Minibinder designs against UPF0250 protein CMK36_01715

The target is UPF0250 protein CMK36_01715 from Cellvibrionales.

Target sequence: MLNEPPKITFPCDYPIKIIGANHPDFKLQVTTVLQQHVSDFDQGLASTRISARGTWIALTVTIIATGKSQLDAIFRDLKACVHVRLVI

Starting binder sequence: SPLTKEEKEELIEILKIVFKEQRKKAKEILKRLKEKGASEEAIYWAKYLIKKLDEFYEIFKKAIKEGTEVVTFVIIVTLFAYTVYLEFELKK

The predicted pose of the binder on its target:
């Protein structure tokens, strides 16, 4: 069978998972980055989870991804956010 | 400042929930691919994704305890991209 991984066809719906500190600025930092790279990003935040003691927050944001370089730029900028710990 | 033991454990627990949700989605995709009679290739990659989710959860858990982050981001991004491919296969 083939040993080559499949490629993504763009544009596509792409779920990004962002985990970070449960800080009042966390969502603003994430949405600011996404707004810089995603056209019409306003209603893309789909779900939020908070850890058992409230220390951490996880956002799942589905965007319309238009290319690999866009995704690379998004992940680079999200990793630079002070309250973001993990981008999956 | 470094994370406390309690903060690390709590981070691992929310990460576990995130991976379980993705694993559940991948298993549902695999079930639907089999019911649809999808190609052997699509079924292979769905099974691959499920196996890799479990492996990468353990790698990420270890990285949180040890503070290694860079490799984990790259691998996880690639792994979640297979979810997009598999959902595309379901729509055919």
């Amino acid at each position: 069978m083939l040993n080559e991984p499949p490629k993504i066809t763009f544009p596509c719906d792409y779920p990004i998972k962002i985990i970070g500190a449960n800080h009042p600025d966390f969502k603003l930092q994430v949405t600011t980055v996404l707004q810089q790279h995603v056209s019409d990003f306003d209603q893309g935040l789909a779900s939020t989870r908070i850890s058992a003691r409230g220390t951490w927050i996880a956002l799942t944001v589905t965007i319309i991804a238009t290319g690999k370089s866009q995704l690379d730029a998004i992940f680079r900028d999200l990793k630079a956010c002070v309250h973001v710990r993990l981008v999956i | 400042s470094p994370l406390t033991k309690e903060e690390k454990e709590e981070l691992i627990e929310i990460l576990k929930i995130v991976f379980k949700e993705q694993r559940k989605k991948a298993k549902e995709i695999l079930k639907r691919l089999k019911e649809k009679g999808a190609s052997e290739e699509a079924i292979y990659w769905a099974k691959y994704l499920i196996k890799k989710l479990d492996e990468f959860y353990e790698i990420f858990k270890k990285a949180i305890k040890e503070g290694t982050e860079v490799v984990t981001f790259v691998i996880i991004v690639t792994l979640f991209a297979y979810t997009v491919y598999l959902e595309f296969e379901l729509k055919k």

All complexes here are computed models, and the binding outcomes drawn from them are predictions, not measurements.

1. Problem: What happens on mutating the binder's glutamate 7 to threonine, leucine 15 to arginine and phenylalanine 73 to valine? Solution: Predicted affinity decreases sharply, and the starting binder remains the working design. Originally, Glu7 makes a backbone hydrogen bond to target Trp56, and Phe73 rests against target Lys79 and Arg85 through Val87. The mutant cannot be placed reliably, so its contacts offer no explanation.

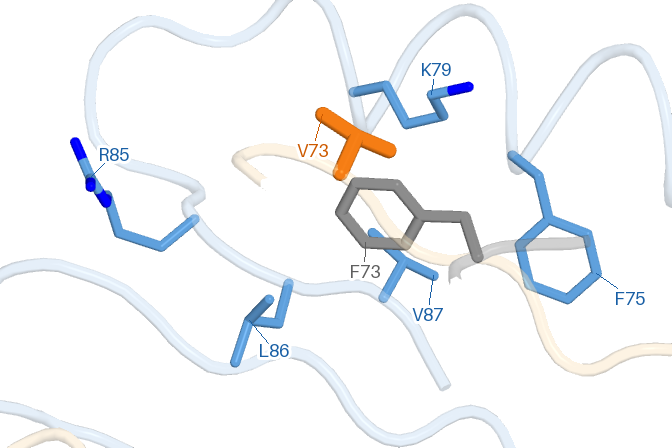
Phenylalanine 73 to valine, overlaid on the earlier pose, with the old side chain gray, the new orange, and target residues including Lys79 and Val87 blue. Each close-up shows one of several predicted models, with close polar atoms joined by dashes; the description keeps to bonds found in a majority of the models.

2. Problem: How does mutating valine 18 to histidine affect the design? Solution: Predicted affinity increases, and this becomes the working design. Val18 touches target Lys17, whereas His18 reaches both Lys17 and Ile88. The larger ring plausibly bridges these strand residues better, though neighboring contacts also shift.

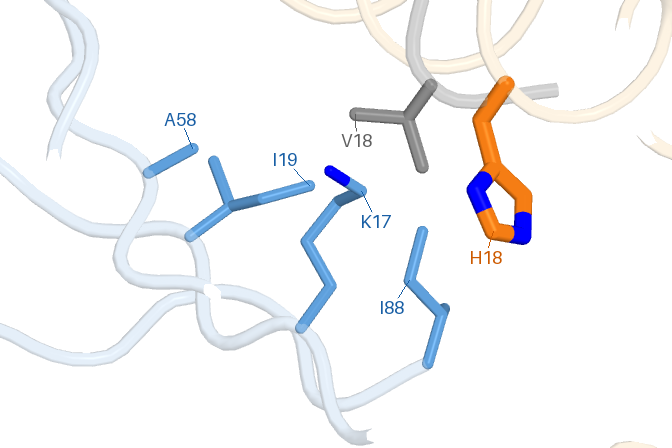
Valine 18 to histidine, with target Lys17 and Ile88.

3. Problem: What about leucine 15 to lysine, glutamate 69 to arginine and isoleucine 76 to valine? Solution: Predicted affinity decreases greatly, so none is kept. Lys15 loses leucine's contact with target Leu86. Arg69 gains backbone hydrogen bonds but gives up a salt bridge to target Lys79 and sits near the like-charged target Arg85. Val76 keeps isoleucine's partners, suggesting that the new positive charges are the likelier trouble.

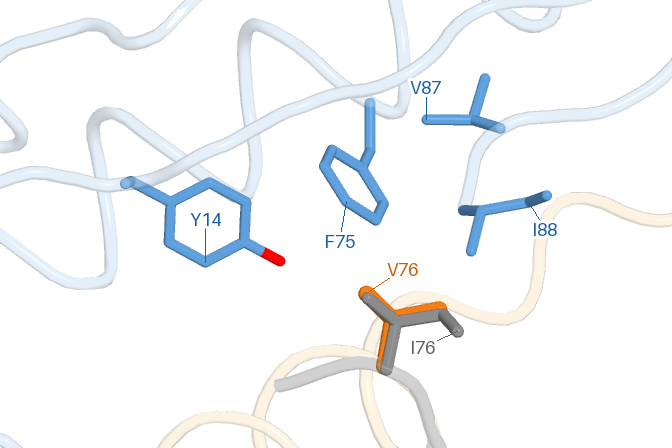
Isoleucine 76 to valine, with target Phe75 and Ile88.

4. Problem: What follows from leucine 3 to isoleucine, glutamate 7 to arginine and glutamate 10 to serine? Solution: Predicted affinity decreases, and the working design stands. Positions 3 and 7 retain their contacts. Glu10 hydrogen bonds to target Ser51, Thr55 and the loop backbone from Arg53 to Thr55, while the short serine hardly reaches that loop, a likely source of the loss.

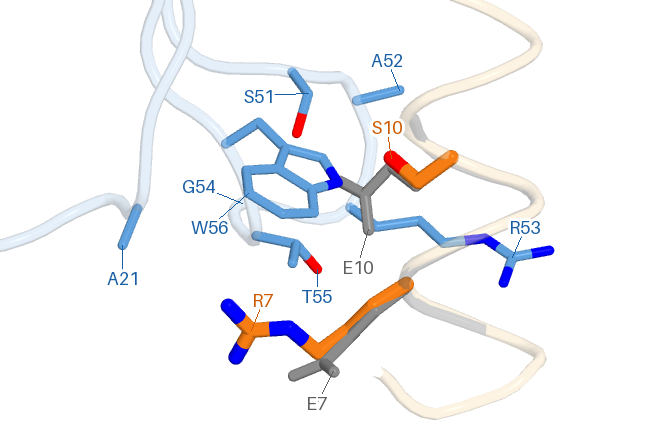
Glutamate 10 to serine and glutamate 7 to arginine, with target Ser51 through Trp56.

5. Problem: How does glutamate 10 to aspartate fare? Solution: Predicted affinity is about the same, and Glu10 stays. Aspartate still hydrogen bonds to target Ser51, Arg53 and Thr55, and binder Glu9 gains a salt bridge to target Arg53. A shorter carboxylate apparently serves this loop too.

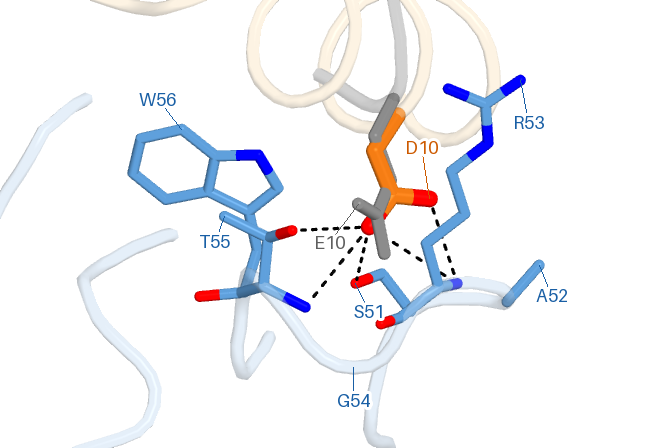
Glutamate 10 to aspartate, with target Ser51, Arg53 and Thr55.

6. Problem: What does tyrosine 44 to arginine do? Solution: Predicted affinity hardly moves, and the mutation is dropped. Tyrosine, on the second helix, lies against target Leu2, which arginine only grazes. This contact near the target's N-terminus seems to matter little.

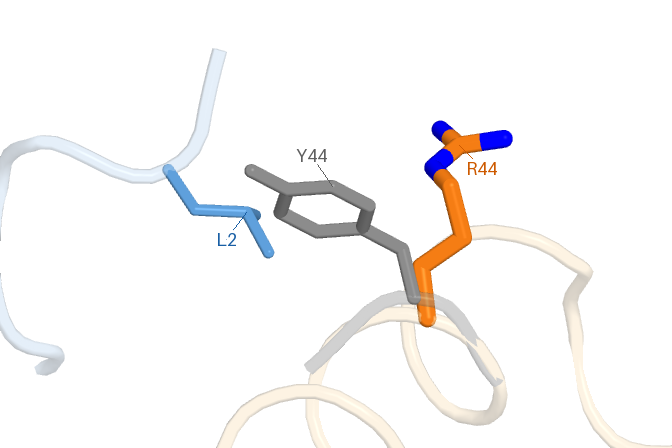
Tyrosine 44 to arginine, with target Leu2.

7. Problem: What comes of isoleucine 76 to leucine? Solution: Predicted affinity holds steady, so Ile76 remains. Both isomers reach from the third helix to target Phe75 and Ile88, as expected of side chains so alike in size and hydrophobicity.

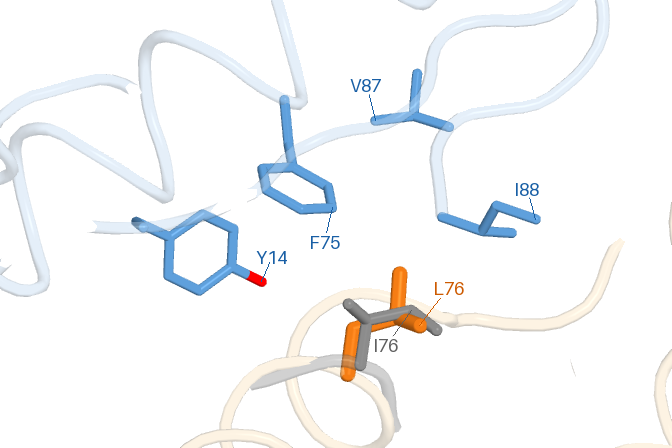
Isoleucine 76 to leucine, with target Phe75 and Ile88.

8. Problem: What is the effect of valine 84 to glutamine? Solution: Predicted affinity increases, and Gln84 joins the working design. Valine has no consistent partner, but glutamine meets target Ile8 and Thr9 and hydrogen bonds to the Thr9 backbone. Its length and amide tip appear to suit a loop with backbone groups available for pairing.

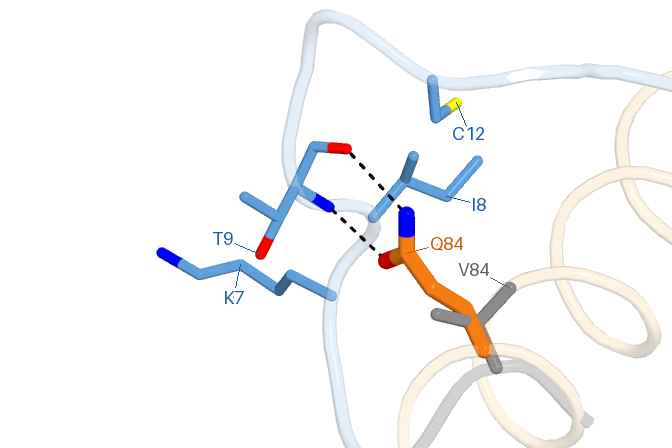
Valine 84 to glutamine, with target Ile8 and Thr9.

9. Problem: How does the design respond to phenylalanine 60 to leucine? Solution: Predicted affinity is essentially unchanged, and Phe60 is retained. The ring contacts target Leu86, whereas leucine merely brushes target Ile88, so this second-helix contact looks dispensable.

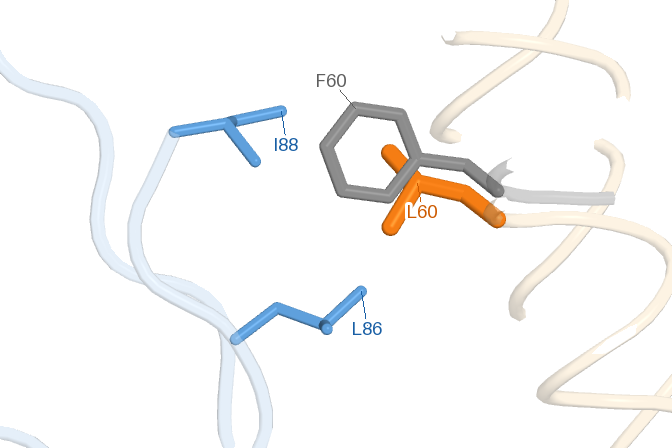
Phenylalanine 60 to leucine, with target Leu86 and Ile88.

10. Problem: What results from glutamate 7 to isoleucine, leucine 11 to phenylalanine and isoleucine 14 to alanine? Solution: Predicted affinity decreases steeply, and the design is set aside. Ile7 loses glutamate's contacts with target Thr55 and Trp56, while Ala14 keeps Trp56 but no longer reaches target Ile19 or Ser51. Phe11 touches more of the target than leucine does, apparently without compensating for the first helix's disturbed fit.

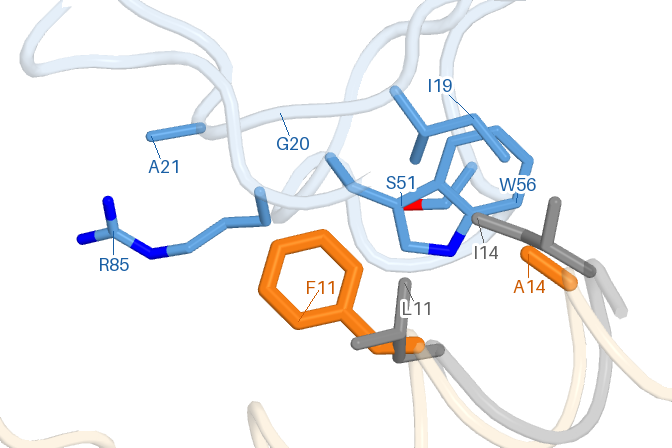
Leucine 11 to phenylalanine and isoleucine 14 to alanine, with target Ile19 and Trp56.

11. Problem: What about histidine 18 to lysine, phenylalanine 60 to leucine and phenylalanine 80 to alanine? Solution: There is a large decrease in predicted affinity, and nothing carries forward. Phe80 covers target Ile8, Cys12, Tyr14 and Pro15, of which alanine keeps only Tyr14. Lys18 retains histidine's partners and Leu60 alone is neutral, so the missing ring at 80 is the leading suspect, though it is not tested separately.

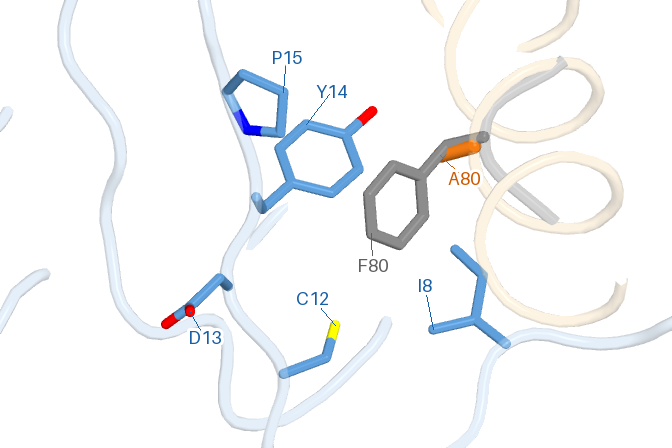
Phenylalanine 80 to alanine, with target Ile8, Cys12, Tyr14 and Pro15.

12. Problem: What happens with glutamate 41 to aspartate? Solution: Predicted affinity stays level, and the working design keeps Glu41. The hydrogen bond to target Asn3 disappears, and aspartate only skims target Met1. Again, the tip of the target chain seems to contribute little.

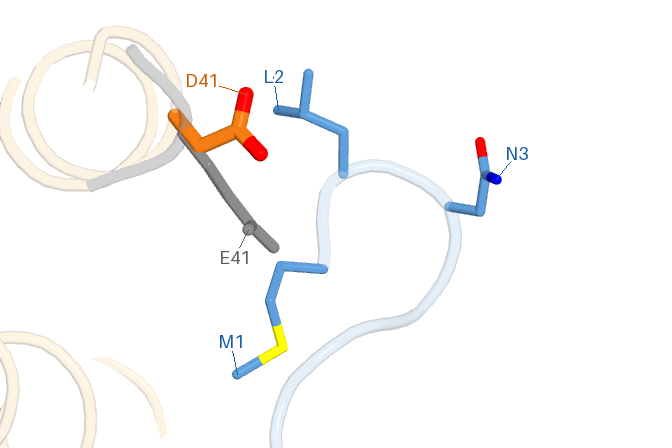
Glutamate 41 to aspartate, with target Met1 through Asn3.

13. Problem: How do glutamate 7 to tyrosine, threonine 72 to isoleucine and isoleucine 76 to tryptophan fare together? Solution: Predicted affinity decreases markedly, so all are discarded. Tyr7 preserves the old contacts, and Ile72 settles against target Leu86, which threonine only grazes. Trp76 trades target Phe75 for Tyr14, while binder Leu15 loses target Leu86 and Ile88. The added bulk may unseat neighboring residues, but no single mutation can be blamed.

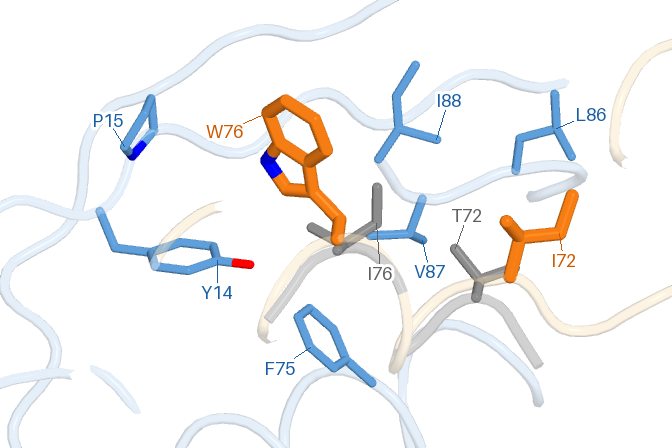
Isoleucine 76 to tryptophan and threonine 72 to isoleucine, with target Tyr14, Phe75 and Leu86.

14. Problem: With Gln84 present, what does glutamate 10 to aspartate do? Solution: There is no appreciable change in predicted affinity, and Glu10 stays. Aspartate holds the same target loop, exchanging a backbone hydrogen bond at Gly54 for one at Ala52.

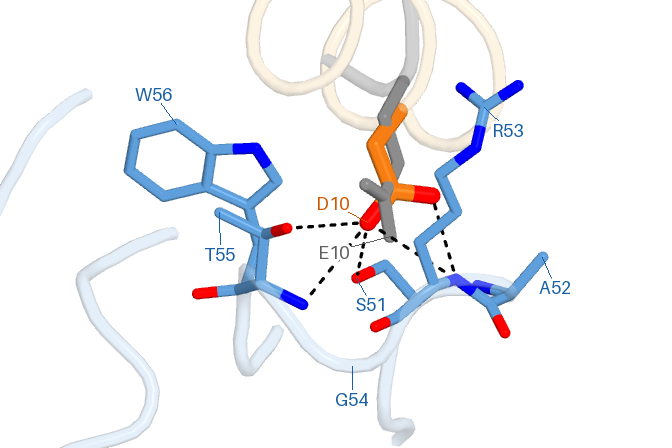
Glutamate 10 to aspartate, with target Ser51 through Trp56.

15. Problem: What comes of glutamate 10 to valine, leucine 11 to methionine and glutamine 84 to phenylalanine? Solution: Predicted affinity decreases, leaving the working design as it is. Val10 cannot make glutamate's hydrogen bonds, and Phe84 loses the bond to the target's Thr9 backbone. Met11 adds target Ile19, Arg85 and Leu86, but wider packing seems not to replace those polar contacts.

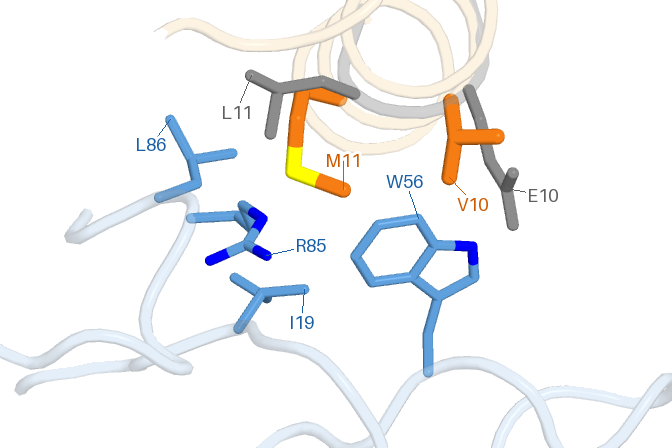
Glutamate 10 to valine and leucine 11 to methionine, with the old binder overlaid on the new pose near target Ile19, Trp56, Arg85 and Leu86.

16. Problem: What follows from phenylalanine 60 to leucine, isoleucine 76 to serine and tyrosine 82 to leucine? Solution: Predicted affinity increases, and all three enter the working design. Leu60 loosens contact with target Leu86, Ser76 keeps target Phe75 but releases Ile88, and Leu82 still meets target Pro6. Binder Thr72 now touches target Ile88 and hydrogen bonds to the target's Val87 backbone. Smaller side chains may let the third helix seat better, although the credit belongs to the set.

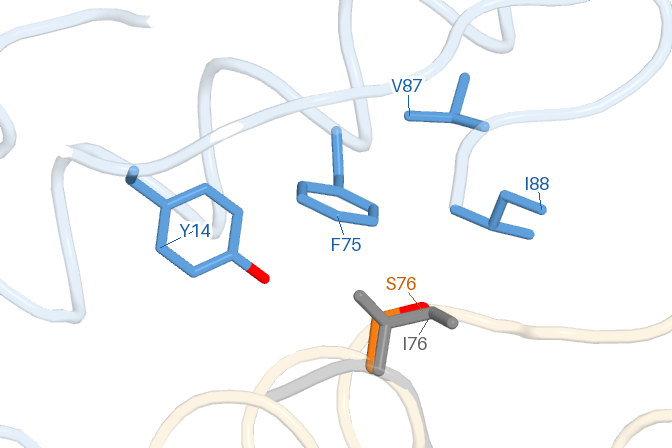
Isoleucine 76 to serine, with target Phe75, Val87 and Ile88.

17. Problem: In this background, what is the effect of glutamate 10 to aspartate? Solution: Predicted affinity is again much the same, and glutamate is kept. Hydrogen bonds to target Ser51, Arg53 and Thr55 persist, suggesting that the carboxylate matters more than side-chain length.

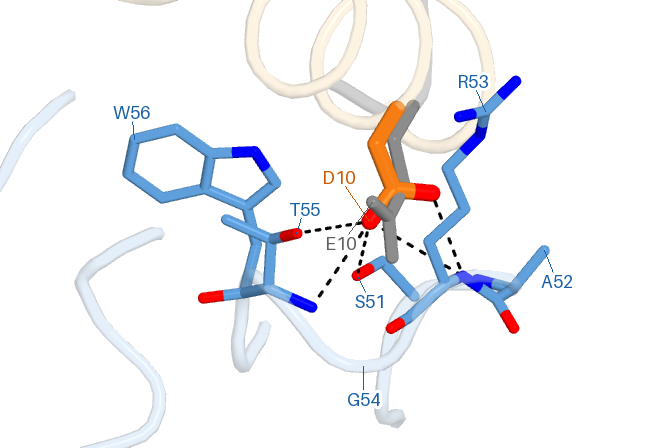
Glutamate 10 to aspartate, beside target Ser51, Arg53 and Thr55.

The best design overall is design 16, which carries His18, Leu60, Ser76, Leu82 and Gln84 and has far higher predicted affinity than the start.

Final binder sequence: SPLTKEEKEELIEILKIHFKEQRKKAKEILKRLKEKGASEEAIYWAKYLIKKLDEFYEILKKAIKEGTEVVTFVISVTLFALTQYLEFELKK

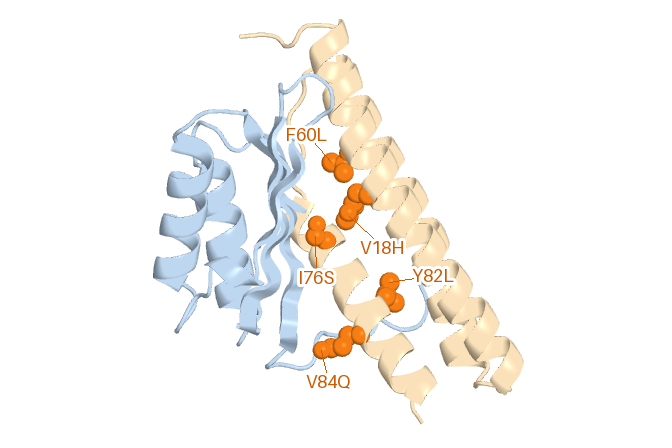
The final complex, with the target pale blue, the binder pale orange and side chains that differ from the start as orange spheres.

On the binder's first helix, the predictions favor glutamate or aspartate at 10 to hydrogen bond with the target loop from Ser51 to Thr55. Beside it, binder Glu7 makes a backbone hydrogen bond to target Trp56, and the binder's hydrophobic Leu11 and Ile14 lie against the same residue. Histidine is preferred to valine at 18, where it spans target Lys17 and Ile88.

On the third helix, they favor glutamine at 84 for the target's Thr9 backbone. Combined mutations also point, less firmly, to aromatic rings at 73 and 80, an acid at loop position 69 facing target Lys79, and Thr72 with a small residue at 76 alongside leucines at 60 and 82. The designs with lower predicted affinity suggest what to avoid: removing the carboxylate at 10, trimming 14 or 80 to alanine, placing positive charge at 15 or 69, and crowding 72 and 76.